# Nanobody mutations against a T5 Orf172 domain protein

The target is the bacteriophage T5 Orf172 DNA-binding domain-containing protein from Enterobacterales.

Target sequence: MEKQQFLYLVKVQNKHTGEVFVKLGYTGEILRRRKELSARNEHYEYSEYRLFRHDNKSKGYFYDEQTIHDVSSPYRARINRYAMPDGYTECYEYMYIYTLIECLHILGYRSVYDELPEPPQMFAWN

Starting nanobody, numbered sequentially along the chain: QVQLVESGGGLVQAEGSLRLSCLVSGDNVHLVVLGWYRQAPGKQREFVARILGNGATSYADSVRGRFTISKDNSKKTLYLQMGSLQPEDTAVYYCRLFPLPTYWGQGTQVTVSS

In silico complex, binder last:
């Protein structure tokens, strides 16, 4: 049986500047992928994952991801590939997340998991 | 600066047809998603139809098979062809363009009489 595939959105924050992006990715191993991204990140923090699955199909996720990147290409963030060797061409300014979600919905994808941020304890009391 | 103008609404009898237009004006804006939304009196705004830059489309279940979204890039115009109209289609219709800032214009009124 083929492993279950996902398209995902993830918040990406530059640890040095605080600048925030969103990454659209594809994976067949979401738990491993999440670990890999976190372990390799000297410069960026990945958080607030949102996972998407198609209503009716289990294949073609990679092509759909590429379609969204292709139609979105003028809005790609410029990220240094040496600071983010994996996925540097798949990021957008954070507010573009709403357009990415619209693209996912058009192509028949729905959210099946949202990793909400922890309540902002520091902001509330500091 | 990008601007949009909805038009084509009006009064129509049930089972009738209308074609809505959304004229897009402005410079150097790459539109990724173009959509139609509607709001009936006292109800929340709801999705009607969307079209992706490559031509892929999606429709709300309540309009699938009756409405057709399309665009003409040369005229910078988004269309909604509405057929088999019913009284429950009565609403103000809005177009919305991504990734433009989120705001709603005045829209175009569609009224379907029985």
């Amino acid at each position: 049986m083929e492993k279950q595939q996902f398209l995902y959105l993830v918040k990406v924050q530059n640890k040095h500047t605080g600048e925030v992006f969103v990454k659209l990715g594809y994976t067949g191993e979401i738990l491993r992928r999440r670990k890999e991204l976190s372990a390799r990140n000297e410069h960026y923090e990945y958080s607030e994952y949102r996972l998407f699955r198609h209503d009716n199909k289990s294949k073609g996720y990679f092509y759909d991801e590429q379609t969204i990147h292709d139609v979105s290409s003028p809005y790609r963030a410029r990220i240094n590939r040496y600071a983010m060797p994996d996925g540097y061409t798949e990021c957008y300014e954070y507010m573009y997340i709403y357009t990415l979600i619209e693209c996912l919905h058009i192509l028949g994808y729905r959210s099946v998991y949202d990793e909400l941020p922890e309540p902002p304890q520091m902001f509330a009391w500091n | 600066q990008v601007q949009l103008v909805e038009s084509g609404g009006g009064l129509v009898q049930a089972e009738g047809s209308l074609r809505l237009s959304c004229l897009v004006s402005g410079d150097n804006v790459h539109l990724v998603v173009l959509g139609w939304y509607r709001q009936a009196p006292g109800k929340q705004r709801e999705f009607v139809a969307r079209i992706l830059g490559n031509g892929a489309t999606s429709y709300a279940d309540s309009v699938r098979g009756r409405f057709t979204i399309s665009k003409d890039n040369s005229k910078k115009t988004l269309y909604l062809q509405m057929g088999s109209l019913q009284p429950e289609d009565t609403a103000v219709y809005y177009c919305r363009l991504f990734p433009l800032p989120t705001y709603w214009g005045q829209g175009t009124q569609v009224t379907v009489s029985s």

All structures and binding changes here are computed predictions, not measurements.

## Valine 33 to arginine, leucine 52 to serine, alanine 56 to lysine

Binder Val33 rests against target Glu102 and Ile106. Binder Leu52 covers target Cys103, Ile106 and Leu107, and Ala56 grazes the last two.

Judged against the starting design, the variant's predicted hold is far looser. No reliable pose emerges. Charged and polar replacements probably suit this largely hydrophobic patch poorly.

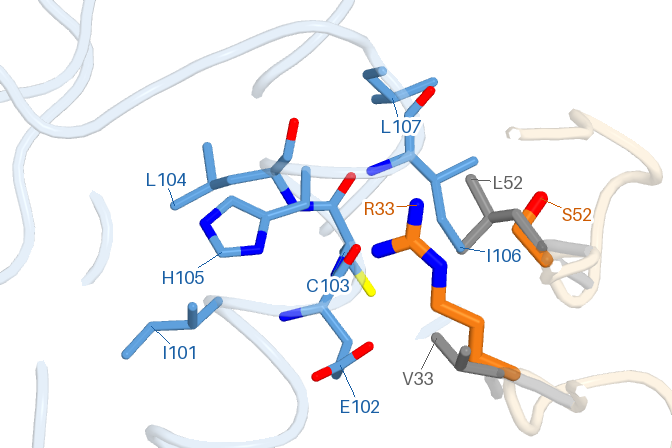
Valine 33 to arginine and leucine 52 to serine, overlaid on the earlier pose near target Glu102 and Ile106, with old side chains gray, new ones orange and target residues blue. Throughout, dashed lines are the polar contacts of just the one model drawn; the text counts only contacts that most of the models share.

## Histidine 30 to aspartate, phenylalanine 98 to valine

Binder His30 lies against target Pro74 and Tyr75 and hydrogen-bonds to the target's Val71 backbone. Binder Phe98 meets target Thr99 and Glu102.

Owing to these mutations, the modelled complex weakens sharply. Its arrangement is uncertain, but removing both rings may cost packing surface.

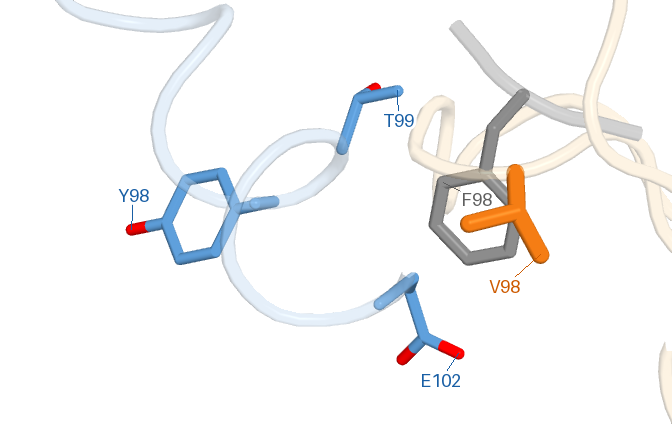
Phenylalanine 98 to valine, overlaid on the earlier pose near target Thr99 and Glu102.

## Valine 32 to asparagine, arginine 50 to tyrosine

Binder Val32 sits among target Val71, Tyr75 and Thr99. Binder Arg50 touches target Ile106 and forms a salt bridge with Glu102.

The predicted interaction suffers badly, with no dependable pose. Polar asparagine may be a poor match for valine's mostly nonpolar surroundings.

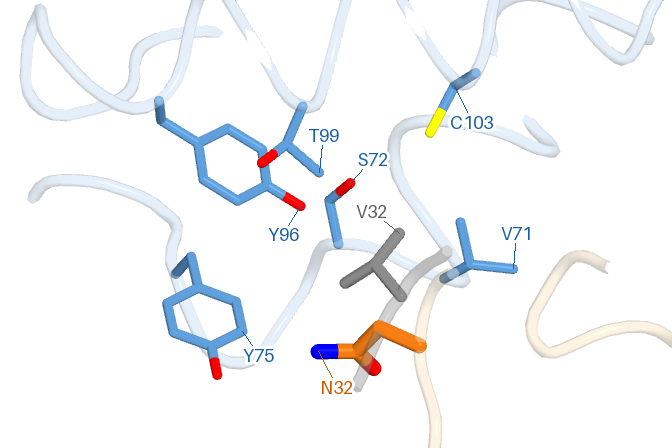
Valine 32 to asparagine, overlaid on the earlier pose near target Val71, Tyr75 and Thr99.

## Valine 29 to isoleucine, arginine 50 to serine, leucine 100 to tyrosine

Binder Val29 grazes target Tyr75, Arg50 pairs with target Glu102, and Leu100 has no lasting contact.

Against the starting design, this step is predicted to leave the nanobody a better binder, and it becomes the working design. Ser50 still touches target Ile106, Tyr100 brushes target Tyr75, and Ile29 has no stable partner. The salt bridge appears dispensable, but the contacts do not explain the gain.

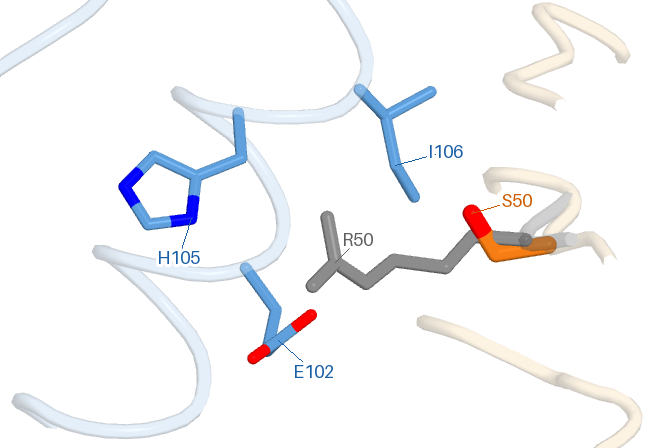
Arginine 50 to serine beside target Glu102, His105 and Ile106.

## Histidine 30 to aspartate, serine 50 to arginine, alanine 56 to proline

Binder His30 meets target Pro74 and Tyr75, Ser50 touches target Ile106, and Ala56 skims target Ile106 and Leu107.

Judged against the working design, the computed hold is much looser. Yet Asp30 keeps histidine's contacts, Arg50 regains its salt bridge, and Pro56 rests on target Leu107. The contacts leave the loss unexplained, though aspartate's charge or proline's rigidity could contribute.

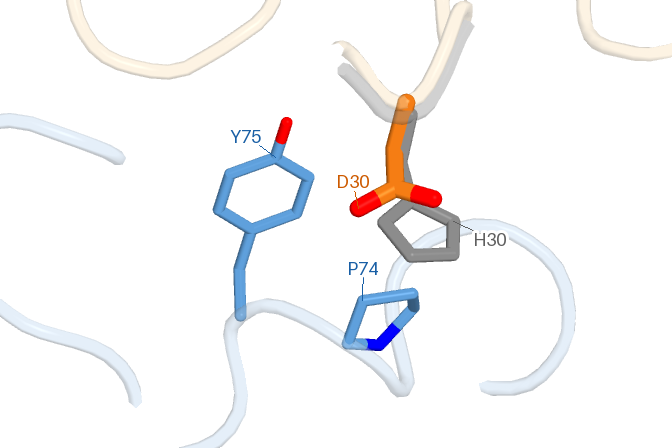
Histidine 30 to aspartate beside target Pro74 and Tyr75.

## Serine 50 to lysine, glycine 53 to threonine

In the binder's CDR2 loop, Ser50 contacts target Ile106 and Gly53 just reaches target Val71.

With these mutations, the predicted complex weakens greatly and has no clear geometry. Lysine may crowd the interface, or the loop may need glycine's flexibility.

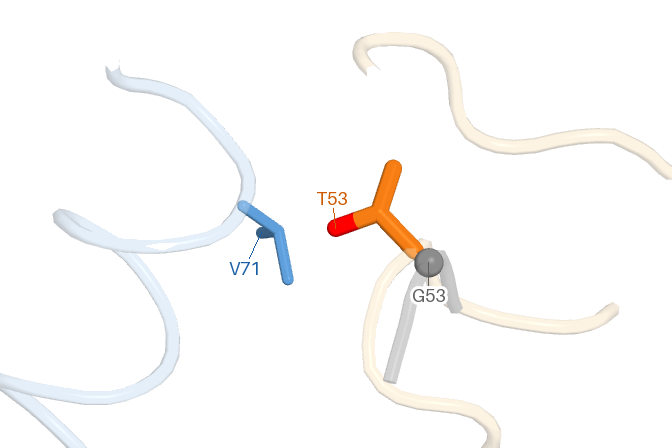
Glycine 53 to threonine, overlaid on the earlier pose near target Val71.

## Valine 32 to leucine, glycine 53 to leucine, alanine 56 to tryptophan

Binder Val32 touches target Tyr75 and Thr99. Binder Gly53 skims target Val71, and Ala56 skims target Ile106 and Leu107.

The modelled interaction suffers severely, and the nanobody cannot be placed reliably. All three residues grow, which suggests too little room for added hydrophobic bulk.

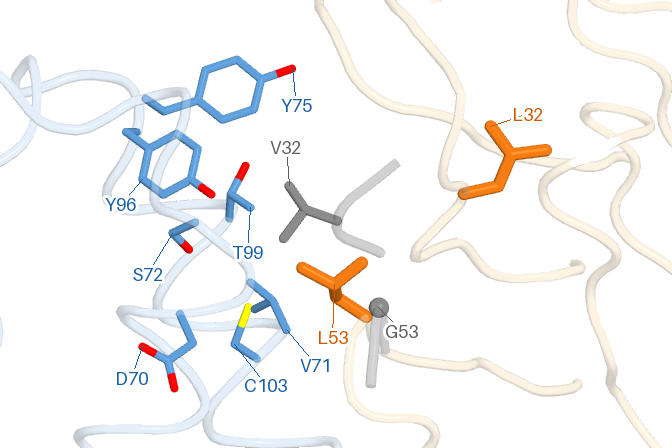
Valine 32 and glycine 53 to leucine, overlaid on the earlier pose near target Val71 and Tyr75.

## Serine 50 to arginine, phenylalanine 98 to proline, proline 99 to glycine

Binder Ser50 touches target Ile106. In CDR3, Phe98 covers target Thr99 and Glu102, and Pro99 lies against target Tyr75 and Tyr96.

Against the working design, this step is predicted to give a far poorer binder. Binder Arg50 and Arg96 both form salt bridges with target Glu102, but binder Val33 loses that neighbour. Pro98 meets only target Glu102, and Gly99 merely grazes target Thr99. Charge pairing apparently cannot replace the lost packing.

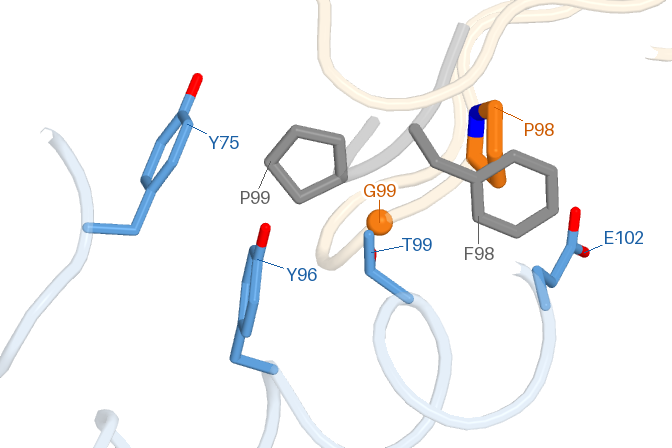
Phenylalanine 98 to proline and proline 99 to glycine beside target Tyr75, Tyr96, Thr99 and Glu102.

## Histidine 30 to arginine, leucine 34 to glutamine

Binder His30 rests on target Pro74 and Tyr75, its backbone hydrogen-bonded to the tyrosine. Binder Leu34 has no regular target contact.

Compared with the working design, the predicted hold is firmer, so both mutations carry forward. Arg30 keeps the same contacts and Gln34 gains none, leaving the cause unclear. In this new working design, binder Tyr100 hydrogen-bonds to target Tyr75.

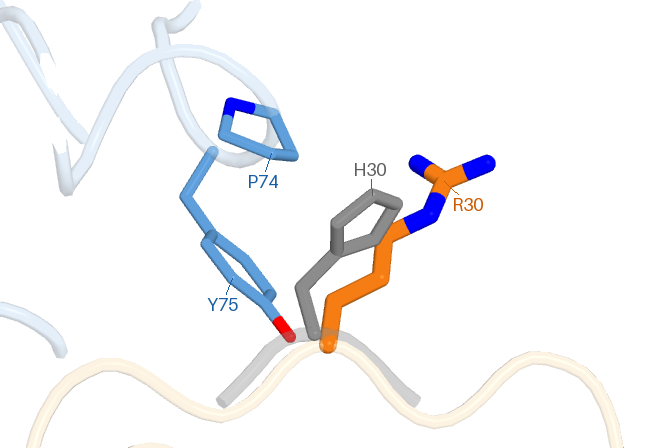
Histidine 30 to arginine beside target Pro74 and Tyr75.

## Arginine 30 to serine, proline 99 to asparagine

Binder Arg30 lies along target Pro74 and Tyr75, while Pro99 nestles among target Tyr75, Tyr96 and Thr99.

Owing to this pair, the computed complex weakens greatly. Ser30 preserves arginine's contacts, while Asn99 trades proline's packing for a hydrogen bond to target Tyr75. Binder Tyr100 leaves that tyrosine for target Met95, and binder Phe98 swaps packing against target Thr99 for a backbone hydrogen bond. The new bonds seem poor compensation for a close fit.

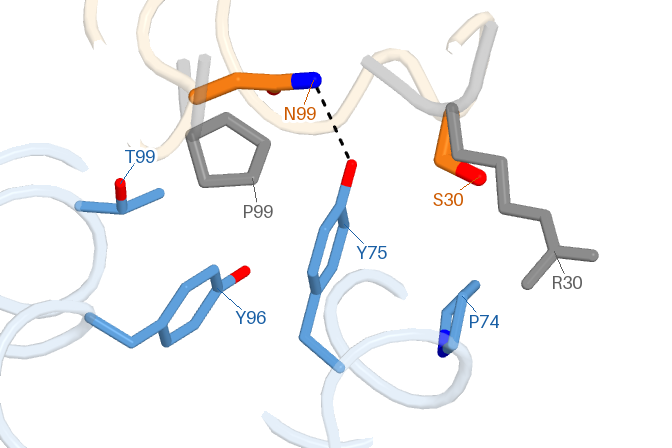
Arginine 30 to serine and proline 99 to asparagine beside target Pro74, Tyr75 and Tyr96.

## Arginine 30 to lysine, isoleucine 51 to glutamate, proline 99 to threonine

Binder Arg30 and Pro99 both press against target Tyr75, and binder Ile51 brushes target Ile106.

The predicted interaction suffers heavily. Lys30 keeps its backbone bond to target Tyr75 but packs only against Pro74. Binder Thr99 grazes target Tyr75 and Thr99, and Glu51 remains peripheral. Binder Val32 and Phe98 stop packing against target Thr99, and Tyr100 again loses its hydrogen bond. Loosened packing is the likely cost.

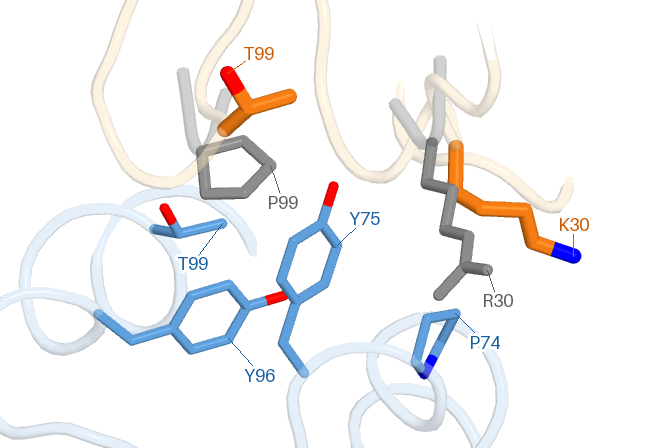
Arginine 30 to lysine and proline 99 to threonine beside target Pro74, Tyr75 and Thr99.

## Arginine 30 to aspartate, threonine 57 to isoleucine, proline 99 to serine

Binder Thr57 lightly touches target Ile106, while Arg30 and Pro99 share target Tyr75.

This step is expected to leave a much poorer binder than the working design. No trustworthy pose results, plausibly in part because serine cannot reproduce proline's ring contacts.

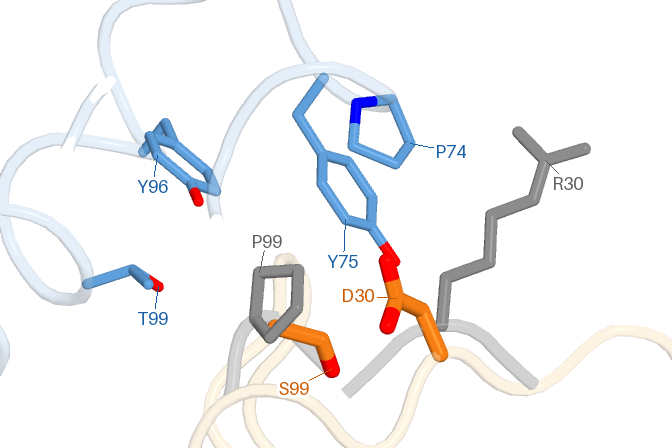
Proline 99 to serine and arginine 30 to aspartate, overlaid on the earlier pose near target Tyr75 and Tyr96.

## Glycine 53 to histidine, phenylalanine 98 to isoleucine, tyrosine 100 to tryptophan

Binder Gly53 skims target Val71, Phe98 covers target Thr99 and Glu102, and Tyr100 hydrogen-bonds to target Tyr75.

Judged against the working design, the modelled hold is looser. Ile98 keeps phenylalanine's partners, His53 leans on target Val71, and binder Arg30 bonds to that valine's backbone. However, Trp100 has no lasting contact and binder Pro99 loses target Tyr96, which may outweigh those gains.

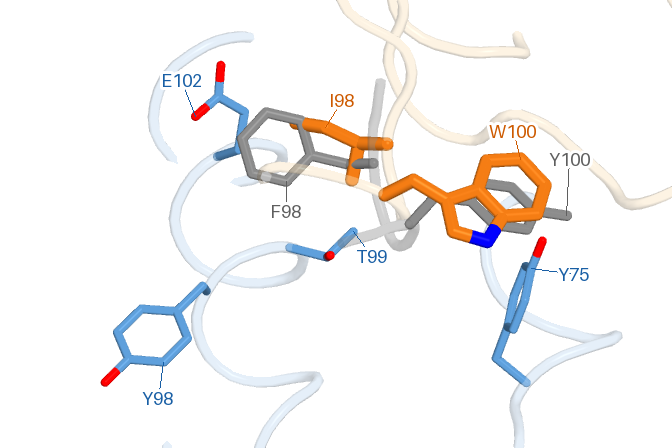
Phenylalanine 98 to isoleucine and tyrosine 100 to tryptophan beside target Tyr75, Thr99 and Glu102.

## Arginine 30 to asparagine, serine 50 to arginine, proline 99 to glycine

Binder Arg30 meets target Pro74 and Tyr75, Ser50 meets target Ile106, and Pro99 meets target Tyr75, Tyr96 and Thr99.

With these mutations, the predicted complex weakens drastically and lacks a settled pose. Glycine may remove packing and make CDR3 too flexible, though its effect is not isolated.

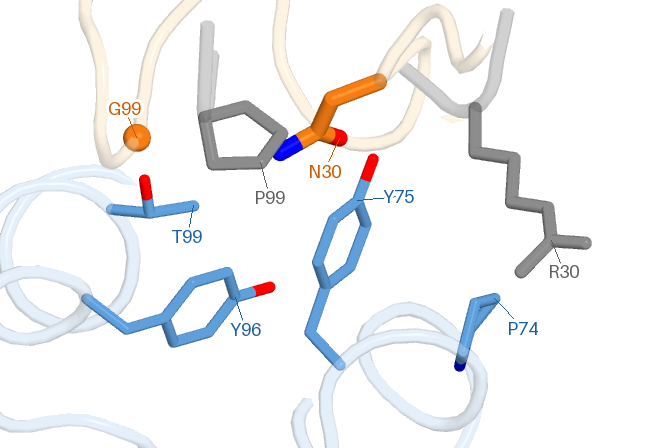
Arginine 30 to asparagine and proline 99 to glycine, overlaid on the earlier pose near target Pro74 and Tyr75.

## Valine 32 to phenylalanine, serine 58 to isoleucine

Binder Val32 fits among target Val71, Tyr75 and Thr99, and Ser58 touches target Ile106.

The computed interaction suffers greatly, with no convincing placement. Either larger side chain could overfill its site.

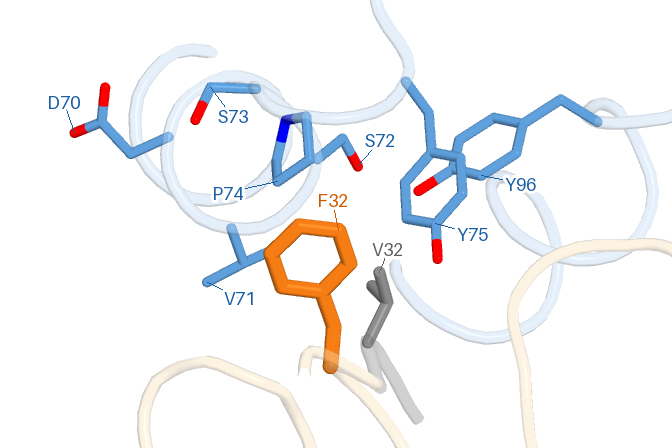
Valine 32 to phenylalanine, overlaid on the earlier pose near target Val71 and Tyr75.

## Serine 50 to asparagine, serine 58 to arginine, tyrosine 100 to tryptophan

Both binder serines contact target Ile106, and Tyr100 bonds to target Tyr75.

Against the working design, this step is predicted to yield a far poorer binder. The pose changes: Asn50 meets target Tyr75, Arg58 engages target Pro74 and Tyr75 and forms a salt bridge with Glu93, and Trp100 has no steady partner. The larger residues may not fit beside target Ile106.

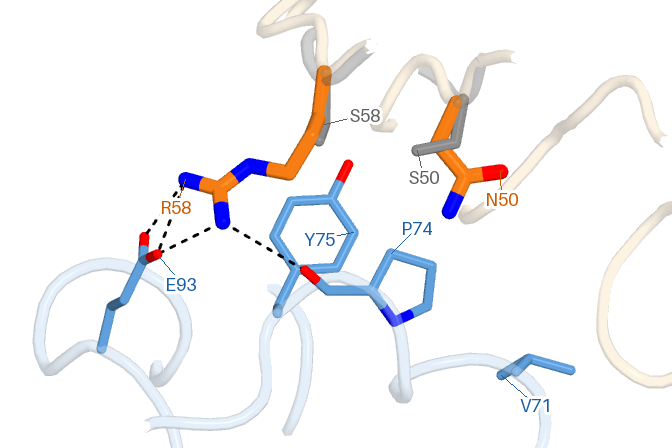
Serine 58 to arginine and serine 50 to asparagine near target Pro74, Tyr75 and Glu93, with the old binder overlaid on the new pose.

## Arginine 30 to aspartate, leucine 52 to lysine, tyrosine 100 to leucine

Binder Leu52 spans target Val71, Cys103, Ile106 and Leu107, while binder Arg30 and Tyr100 engage target Tyr75.

Relative to the working design, the predicted hold is far looser, and no pose is credible. Lysine would bring charge into a hydrophobic patch, and leucine cannot supply tyrosine's side-chain hydrogen bonding; both may contribute.

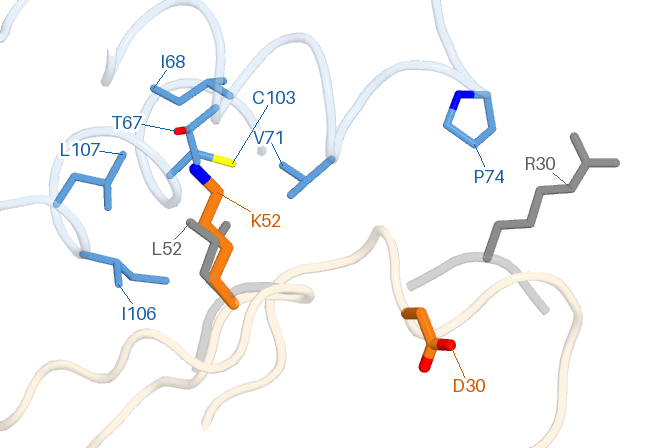
Leucine 52 to lysine and arginine 30 to aspartate, overlaid on the earlier pose near target Pro74, Cys103 and Ile106.

## The final design and what the predictions favor

The best design combines valine 29 to isoleucine, histidine 30 to arginine, leucine 34 to glutamine, arginine 50 to serine and leucine 100 to tyrosine. It is predicted to bind far better than the start.

Final sequence: QVQLVESGGGLVQAEGSLRLSCLVSGDNIRLVVQGWYRQAPGKQREFVASILGNGATSYADSVRGRFTISKDNSKKTLYLQMGSLQPEDTAVYYCRLFPYPTYWGQGTQVTVSS

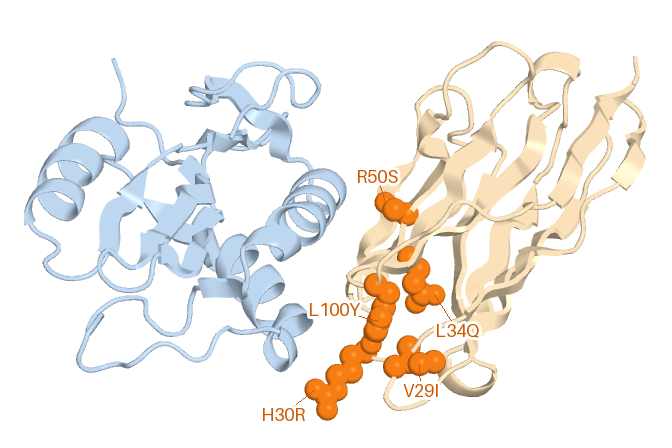
The final complex, with the target pale blue, the binder pale orange and mutated side chains as orange spheres.

Every step combines mutations, so single-position preferences are inferences. Around target Tyr75 and Thr99, the predictions favor a binder with arginine at 30, compact nonpolar Val32, the rings of Phe98 and Pro99, and hydrogen-bonding Tyr100. Around target Ile106, they favor the binder's hydrophobic Val33 and Leu52 with small serines at 50 and 58, while framework Tyr37 hydrogen-bonds to target Glu102.

In the binder, they disfavor aspartate at 30, polar or charged residues at 32, 33 and 52, added bulk at 32, 53, 56 and 58, and replacing Phe98 or Pro99. Preserving close packing appears to matter more than adding salt bridges.